Tuning a minibinder against a Pseudomonas DUF3892 protein

The surface this binder covers, on a DUF3892 domain-containing protein from Pseudomonas, is made of a helix and the strands beside it. The helix presents a phenylalanine, a leucine and polar glutamines, while the strands offer aromatic side chains and backbone groups available for hydrogen bonding.

Target sequence: MYIQRIRVSKQTGNIVYVAAYEPGSDTFYWVHRGFIAQLINQGVPFNTRYKKGENWVTGARVEVYEGDFLRTVANGTERDNLESLPTEKV

Starting minibinder, 91 residues: MTLKEFFNKLMKAFKNFIDDEMEDVMEEMKRDEDNDDDDDDDDKRRRLLRKLRRLRRLKDRVYNLMERLFSSGISEDEILRIFLKELHDLV

Backbone model:
């Protein structure tokens, strides 16, 4: 499963929704981060995915931390992966 | 991983999520009941009640749908898409 966009709260700055994509599909759904966290806890793998030029590049693995928050597994910087995705404020 | 195992994982993830969301709504309503105050609290309570009804309806709909889908030979990918579609823009 891929995450390609995020929605963050205007009030808290925390991620509330993610745009979840199935591999090989252009269809996506805005899904609450708490359900994504539960899916990850059940062993459903999530990675970020981003566009580099005309191609999609698989990004870092997404993990649950501190209960039901989401972060990317480090490749050196924790902020570059989820927070670098296209963001909408809600 | 078998289809049955995958289905059980999705149902557990959904149950945990929806039960947590419903519990949060009920806890927020309980705090507002202890405040006997103005019209803003009444509007907030109505919004919370609508959210609780939506969550209960979603829970019932997903459980009924999954009962039928389990016996139908549906693929793991289709089950996951149905869950994501049902949770689209929820909350």
């Amino acid at each position: 499963m891929y995450i390609q966009r995020i929605r963050v709260s205007k009030q808290t700055g925390n991620i509330v929704y993610v745009a979840a994509y199935e591999p090989g599909s252009d269809t996506f759904y805005w899904v609450h981060r708490g359900f994504i966290a539960q899916l990850i806890n059940q062993g459903v793998p999530f990675n970020t995915r981003y566009k580099k030029g005309e191609n999609w590049v698989t990004g870092a693995r997404v993990e649950v931390y501190e209960g039901d928050f989401l972060r990317t597994v480090a490749n050196g910087t924790e902020r570059d992966n989820l927070e670098s995705l296209p963001t909408e404020k809600v | 991983m078998t289809l049955k195992e995958f289905f059980n994982k999705l149902m557990k993830a959904f149950k945990n999520f929806i039960d947590d969301e419903m519990e949060d709504v009920m806890e927020e309503m309980k705090r507002d009941e202890d405040n006997d105050d103005d019209d803003d609290d009444d509007d907030k309570r109505r919004r919370l009640l609508r959210k609780l009804r939506r969550l209960r309806r979603l829970k019932d709909r997903v459980y009924n749908l999954m009962e039928r889908l389990f016996s139908s030979g549906i693929s793991e990918d289709e089950i996951l898409r149905i869950f994501l579609k049902e949770l689209h823009d929820l909350v």

At the outset, the binder's first helix lies against the target helix, its third helix reaches target Tyr29 and Phe35, and its C-terminal tail meets target Arg7, Tyr17 and Trp30. Each candidate applies one or more substitutions to the working design, meaning the best one so far. All structures and binding outcomes here are computer predictions, not measurements.

1. The E21D variant is predicted to leave the binder far less able to bind the target. Glu21, in the binder's first helix, only grazes target His32, yet with the shorter aspartate no reliable bound arrangement emerges. So faint a contact does not explain so large a loss.

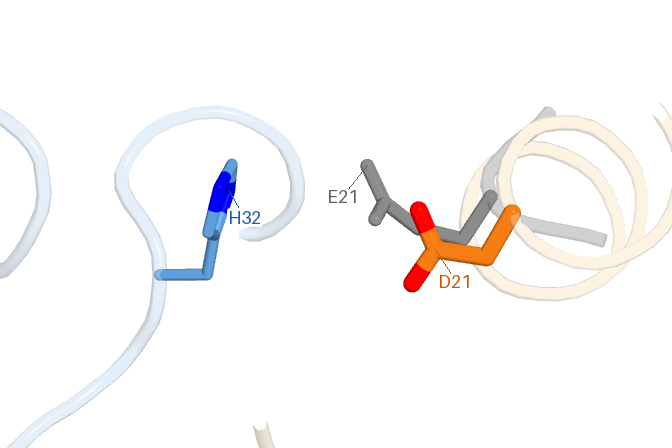
E21D beside target His32, with the old side chain in gray, the new one in orange and target residues in blue. In every panel, a dashed line is a polar contact in that particular model; a bond that most other predictions lack is treated as absent in the text.

2. It seems that L84D, placed in the working design, is highly unfavorable to predicted binding. Leu84, in the binder's third helix, rests against target Tyr29, and the aspartate version cannot be placed with confidence. A charged group probably pays heavily for shedding water beside this aromatic surface.

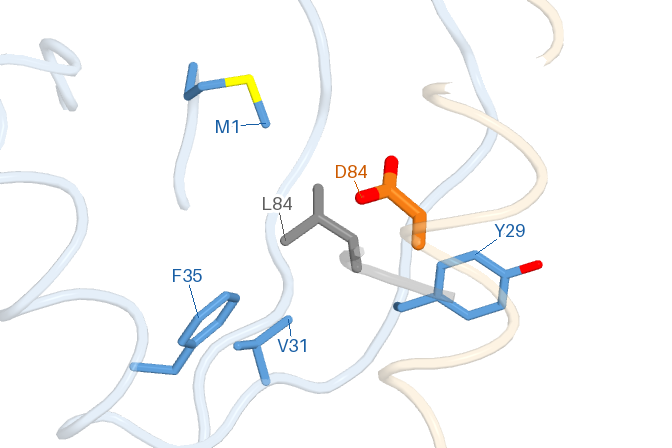
L84D with target Met1, Tyr29, Val31 and Phe35.

3. The E21Q variant is expected to gain a great deal of affinity, and it becomes the working design. Gln21 brushes target His32 just as glutamate does, while binder Leu80 picks up a contact with target Leu39. Since aspartate fares badly here, removing the charge while keeping the length may be what helps, though the local contacts do not show why.

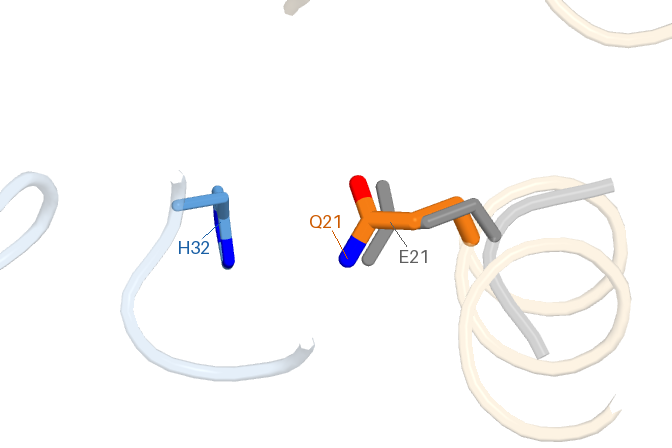
E21Q next to target His32.

4. Applied to the working design, L84F+K85P disfavors modelled binding. Both third-helix positions still touch target Tyr29, and Phe84 also reaches target Met1 and Phe35. The first helix gains some contacts, but binder Asn16 loses its hydrogen bond to target Gln38, and binder Leu80 leaves target Met1 and Leu39. The bulky ring may disturb the fit, or proline may strain the helix.

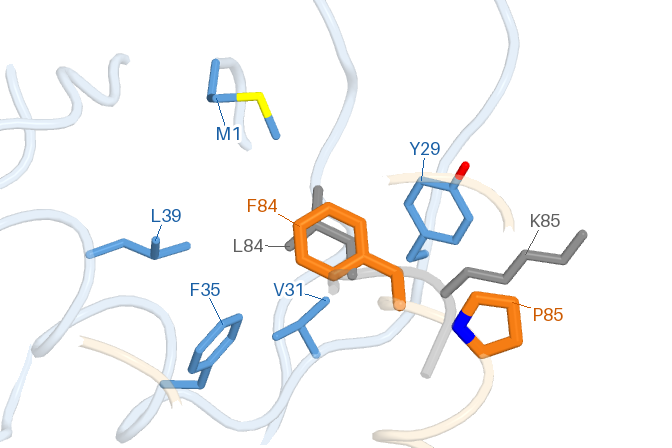
L84F+K85P among target Met1, Tyr29, Val31, Phe35 and Leu39.

5. The N16R variant is predicted to leave the binder less able to bind. Asn16, in the first helix, both lies against target Gln38 and hydrogen bonds to it. Arginine keeps the touch but loses the bond, suggesting that the short amide is better placed to pair with this glutamine.

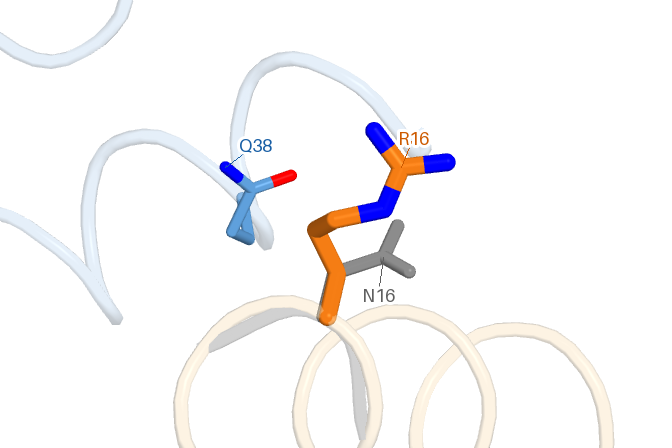
N16R alongside target Gln38.

6. E27R+D89K appears inconsequential for computed binding, and the pair is not kept. Position 27, in the binder's first helix, has no lasting target contact either way. In the tail, Lys89 gives up the aspartate's salt bridge to target Arg7 and its backbone hydrogen bond with target Trp30. New packing, of binder Leu87 on target Val31 and binder Val91 on Trp30, may compensate.

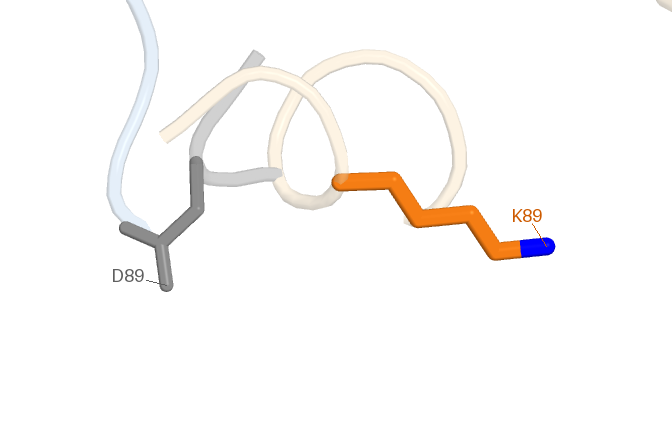
D89K, with the old binder laid onto the new pose and no target residue near enough to draw.

7. The A13M variant is expected to lose much of its affinity. Ala13, in the binder's first helix, nestles against target Gln38 and Leu39, and methionine leaves no convincing model of the complex. The helices probably approach too closely here to admit a long side chain.

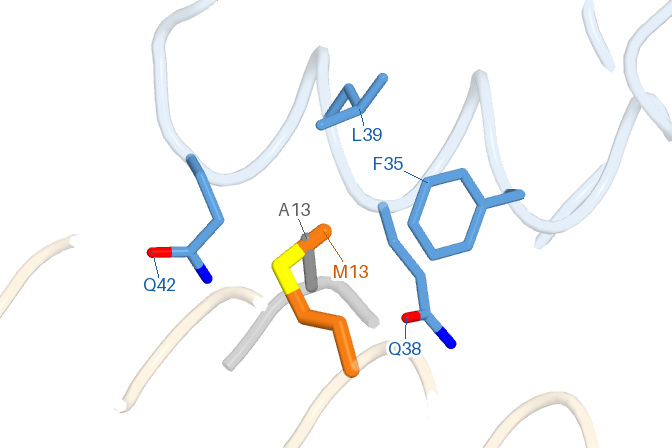
A13M facing target Phe35, Gln38, Leu39 and Gln42.

8. In the working design, L84I strongly disfavors predicted binding. Leucine's contact with target Tyr29 gives way to an uncertain placement of the binder. Isoleucine is equally greasy but branches nearer the backbone, so together with the aspartate result this suggests that the site needs the shape of leucine as well as its hydrophobicity.

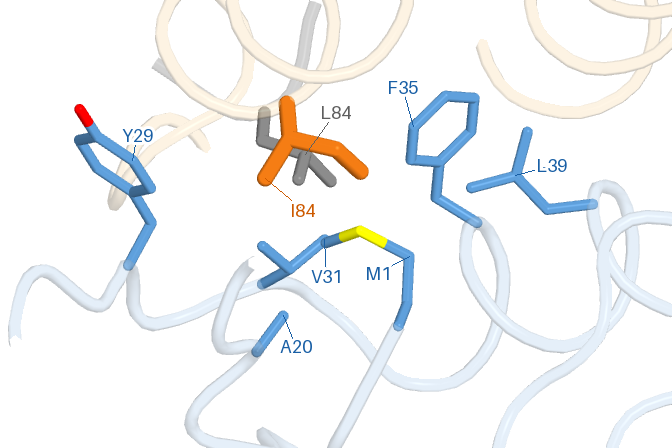
L84I with target Met1, Ala20, Tyr29, Val31, Phe35 and Leu39.

9. The K85M variant is predicted to leave the binder better able to bind, and it joins E21Q in the working design. Both side chains lean on target Tyr29 from the third helix. Methionine plausibly suits the ring better because it offers a flexible, nonpolar chain without lysine's charge.

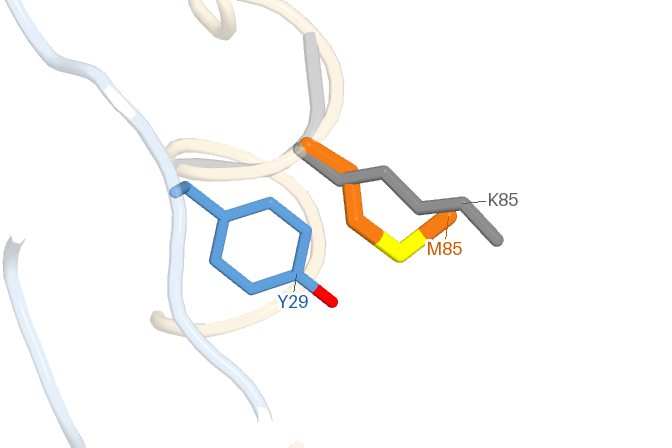
K85M against target Tyr29.

10. It seems that D77R+M85R is unfavorable to modelled binding. In the binder's third helix, Arg77 turns a like-charge encounter with target Glu22 into a salt bridge, while Arg85 still touches target Tyr29. Restoring a charge at position 85 may cost more than the bridge earns, although neither substitution is tested alone.

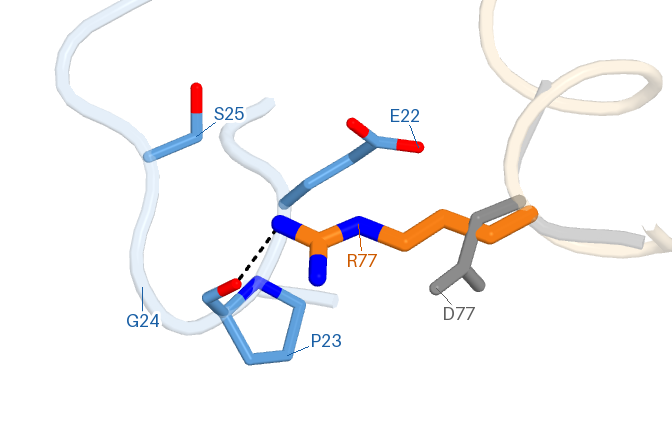
D77R near target Glu22, Pro23, Gly24 and Ser25.

11. The V62S variant is expected to lose affinity. Position 62 lies in the binder's second helix and makes no sustained target contact with either side chain. Binder Phe14 and Leu84 actually gain contact with target Phe35, so the interface does not explain the loss. A small polar residue might weaken the binder's own helical packing.

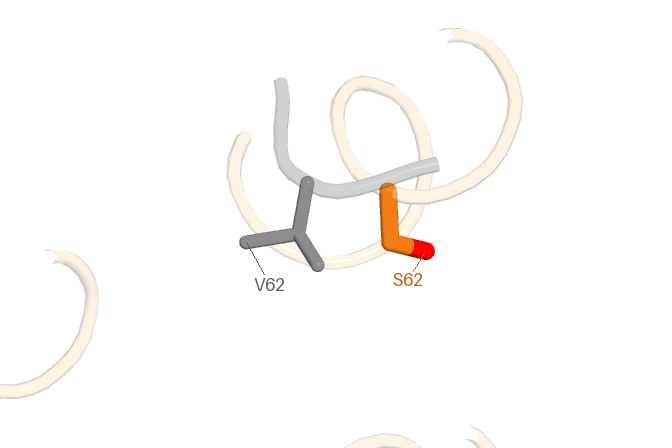
V62S, with no target residue within drawing range.

12. Applied to the working design, F17M sharply disfavors computed binding. Phe17, in the binder's first helix, spreads over target His32, Gly34 and Phe35, whereas the methionine variant finds no dependable pose. A flat, rigid ring likely covers the space over the glycine in a way a flexible chain cannot.

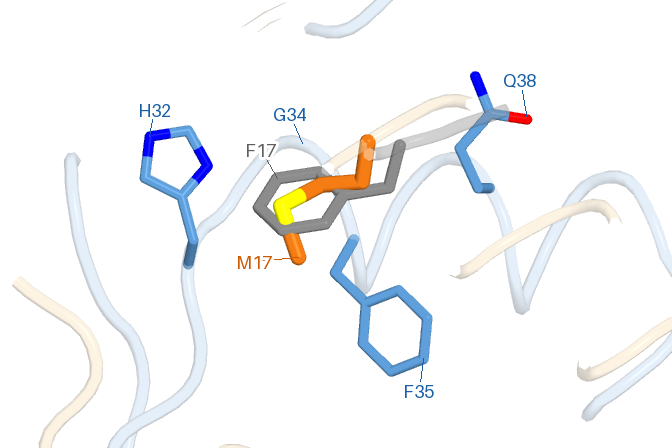
F17M with target His32, Gly34, Phe35 and Gln38.

13. The V25T variant is predicted to leave the binder about as able to bind as before, and the working design keeps valine. Neither residue holds a steady contact with the target from this first-helix position, which may be why a polar side chain of similar shape is tolerated.

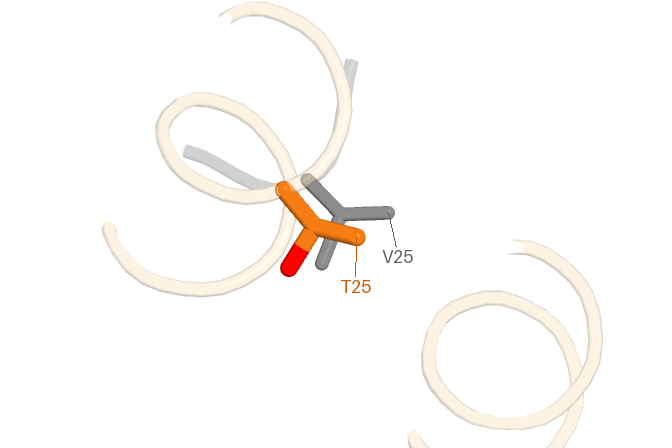
V25T, with no target residue close enough to show.

14. N16T+H88V looks very unfavorable to predicted binding. Binder Thr16 touches target Gln38 without the hydrogen bond. In the tail, His88 lies against target Tyr29 and Trp30 and hydrogen bonds to the Trp30 backbone, but valine retains only the Tyr29 contact. Neighboring Asp89 also loses its links to target Arg7 and Trp30. Polar contacts fail at both sites, so the blame cannot be divided.

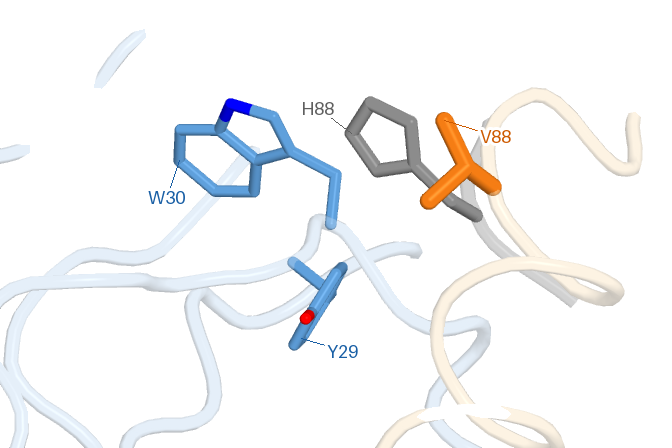
H88V beside target Tyr29 and Trp30.

15. The N16R+H88S variant is expected to lose a great deal of affinity. Binder Arg16 again lacks the bond to target Gln38, Ser88 touches only target Tyr29, and Asp89 lets go of target Arg7 and Trp30. Because N16R alone is less damaging, losing the histidine probably adds to the harm.

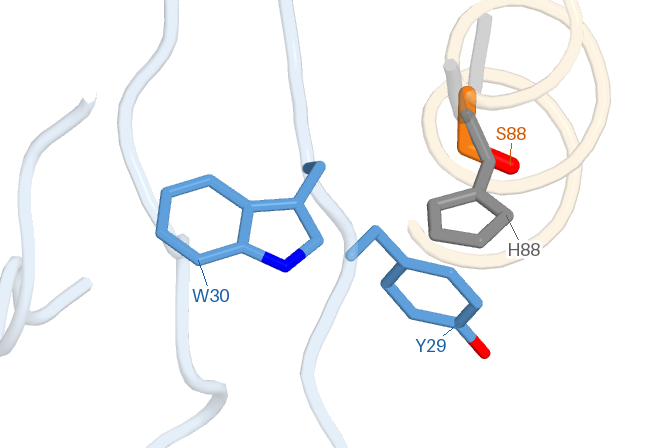
H88S with target Tyr29 and Trp30.

16. In the working design, R81Q+F83L favors modelled binding, and both third-helix substitutions are carried forward. Gln81 gives up arginine's salt bridge to target Glu22 and only skims target Glu22, Thr27 and Tyr29. Leu83 keeps the contact with target Phe35, while binder Leu84 gains packing against target Val31 and Phe35. A closer hydrophobic fit may outweigh the lost bridge, but neither substitution can be credited separately.

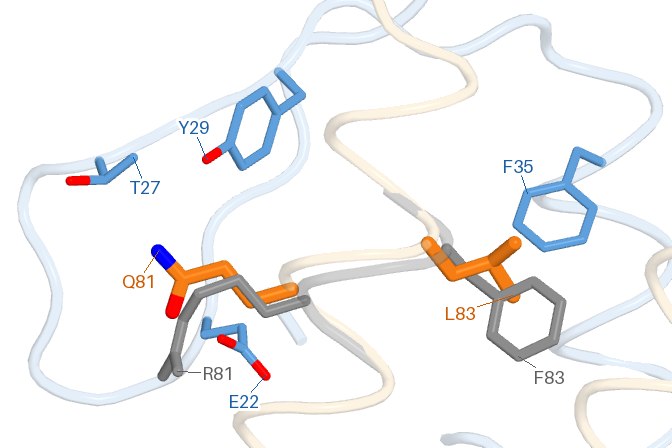
R81Q+F83L near target Glu22, Thr27, Tyr29 and Phe35.

17. The H88L variant is predicted to leave the binder far less able to bind. Leucine keeps the tail against target Tyr29 but loses both the packing and the backbone hydrogen bond with target Trp30. The binder shifts, its first helix meeting target Val44 and its Asn16 losing the bond to target Gln38. Like valine and serine, leucine apparently cannot reproduce histidine's hold on Trp30.

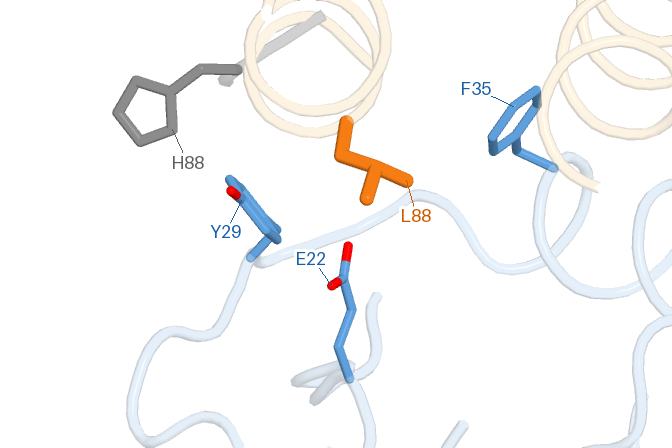
H88L with target Glu22, Tyr29 and Phe35, the old binder laid onto the new pose.

18. It seems that F14Y is unfavorable to computed binding. Either ring makes only glancing contact with target Phe35 from the first helix, but with tyrosine, binder Lys9 loses its hydrogen bond to the backbone of target Gln42. The added hydroxyl may nudge the helix, though the direct contacts offer no explanation.

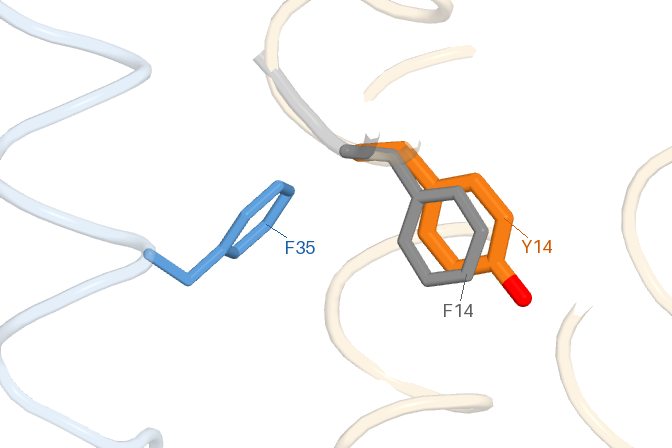
F14Y next to target Phe35.

The best design overall is candidate 16, which carries E21Q+R81Q+F83L+K85M and is predicted to bind far better than the starting design, with a confidently modelled interface.

Final sequence: MTLKEFFNKLMKAFKNFIDDQMEDVMEEMKRDEDNDDDDDDDDKRRRLLRKLRRLRRLKDRVYNLMERLFSSGISEDEILQILLMELHDLV

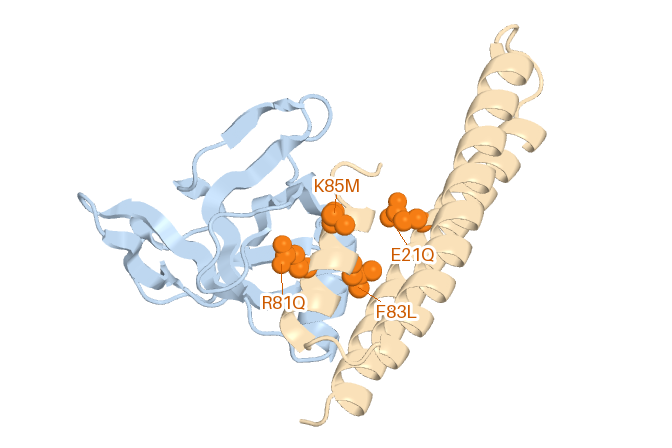
The whole final complex, with the target in pale blue, the binder in pale orange and side chains that differ from the start as orange spheres.

Against the target helix, the predictions favor a precise fit from the binder's first helix. That means a small Ala13 at target Gln38 and Leu39, an Asn16 amide that hydrogen bonds to Gln38, and an aromatic Phe17 over target His32, Gly34 and Phe35, with binder Lys9 and Lys12 resting on target Gln42. At the margins, binder position 21 does better with neutral glutamine than with either acid, and position 14 with phenylalanine than with tyrosine.

Around target Tyr29 and Phe35, the predictions favor nonpolar side chains from the binder's third helix: Leu83, Leu84, Met85 and Leu87, with leucine's particular shape apparently important at 84. In the tail they favor His88, which combines ring packing with a hydrogen bond to the backbone of target Trp30.

The changes to avoid in the binder, on these predictions, are bulk at 13, arginine at 16, loss of the ring at 17, an acid or early branching at 84, replacement of His88, and serine at 62, even though it lies off the interface. Salt bridges are a poor guide here: candidates that give one up hold level or improve, while the one that adds a bridge falls back, each time alongside another substitution. Close packing and well-placed hydrogen bonds appear to matter more.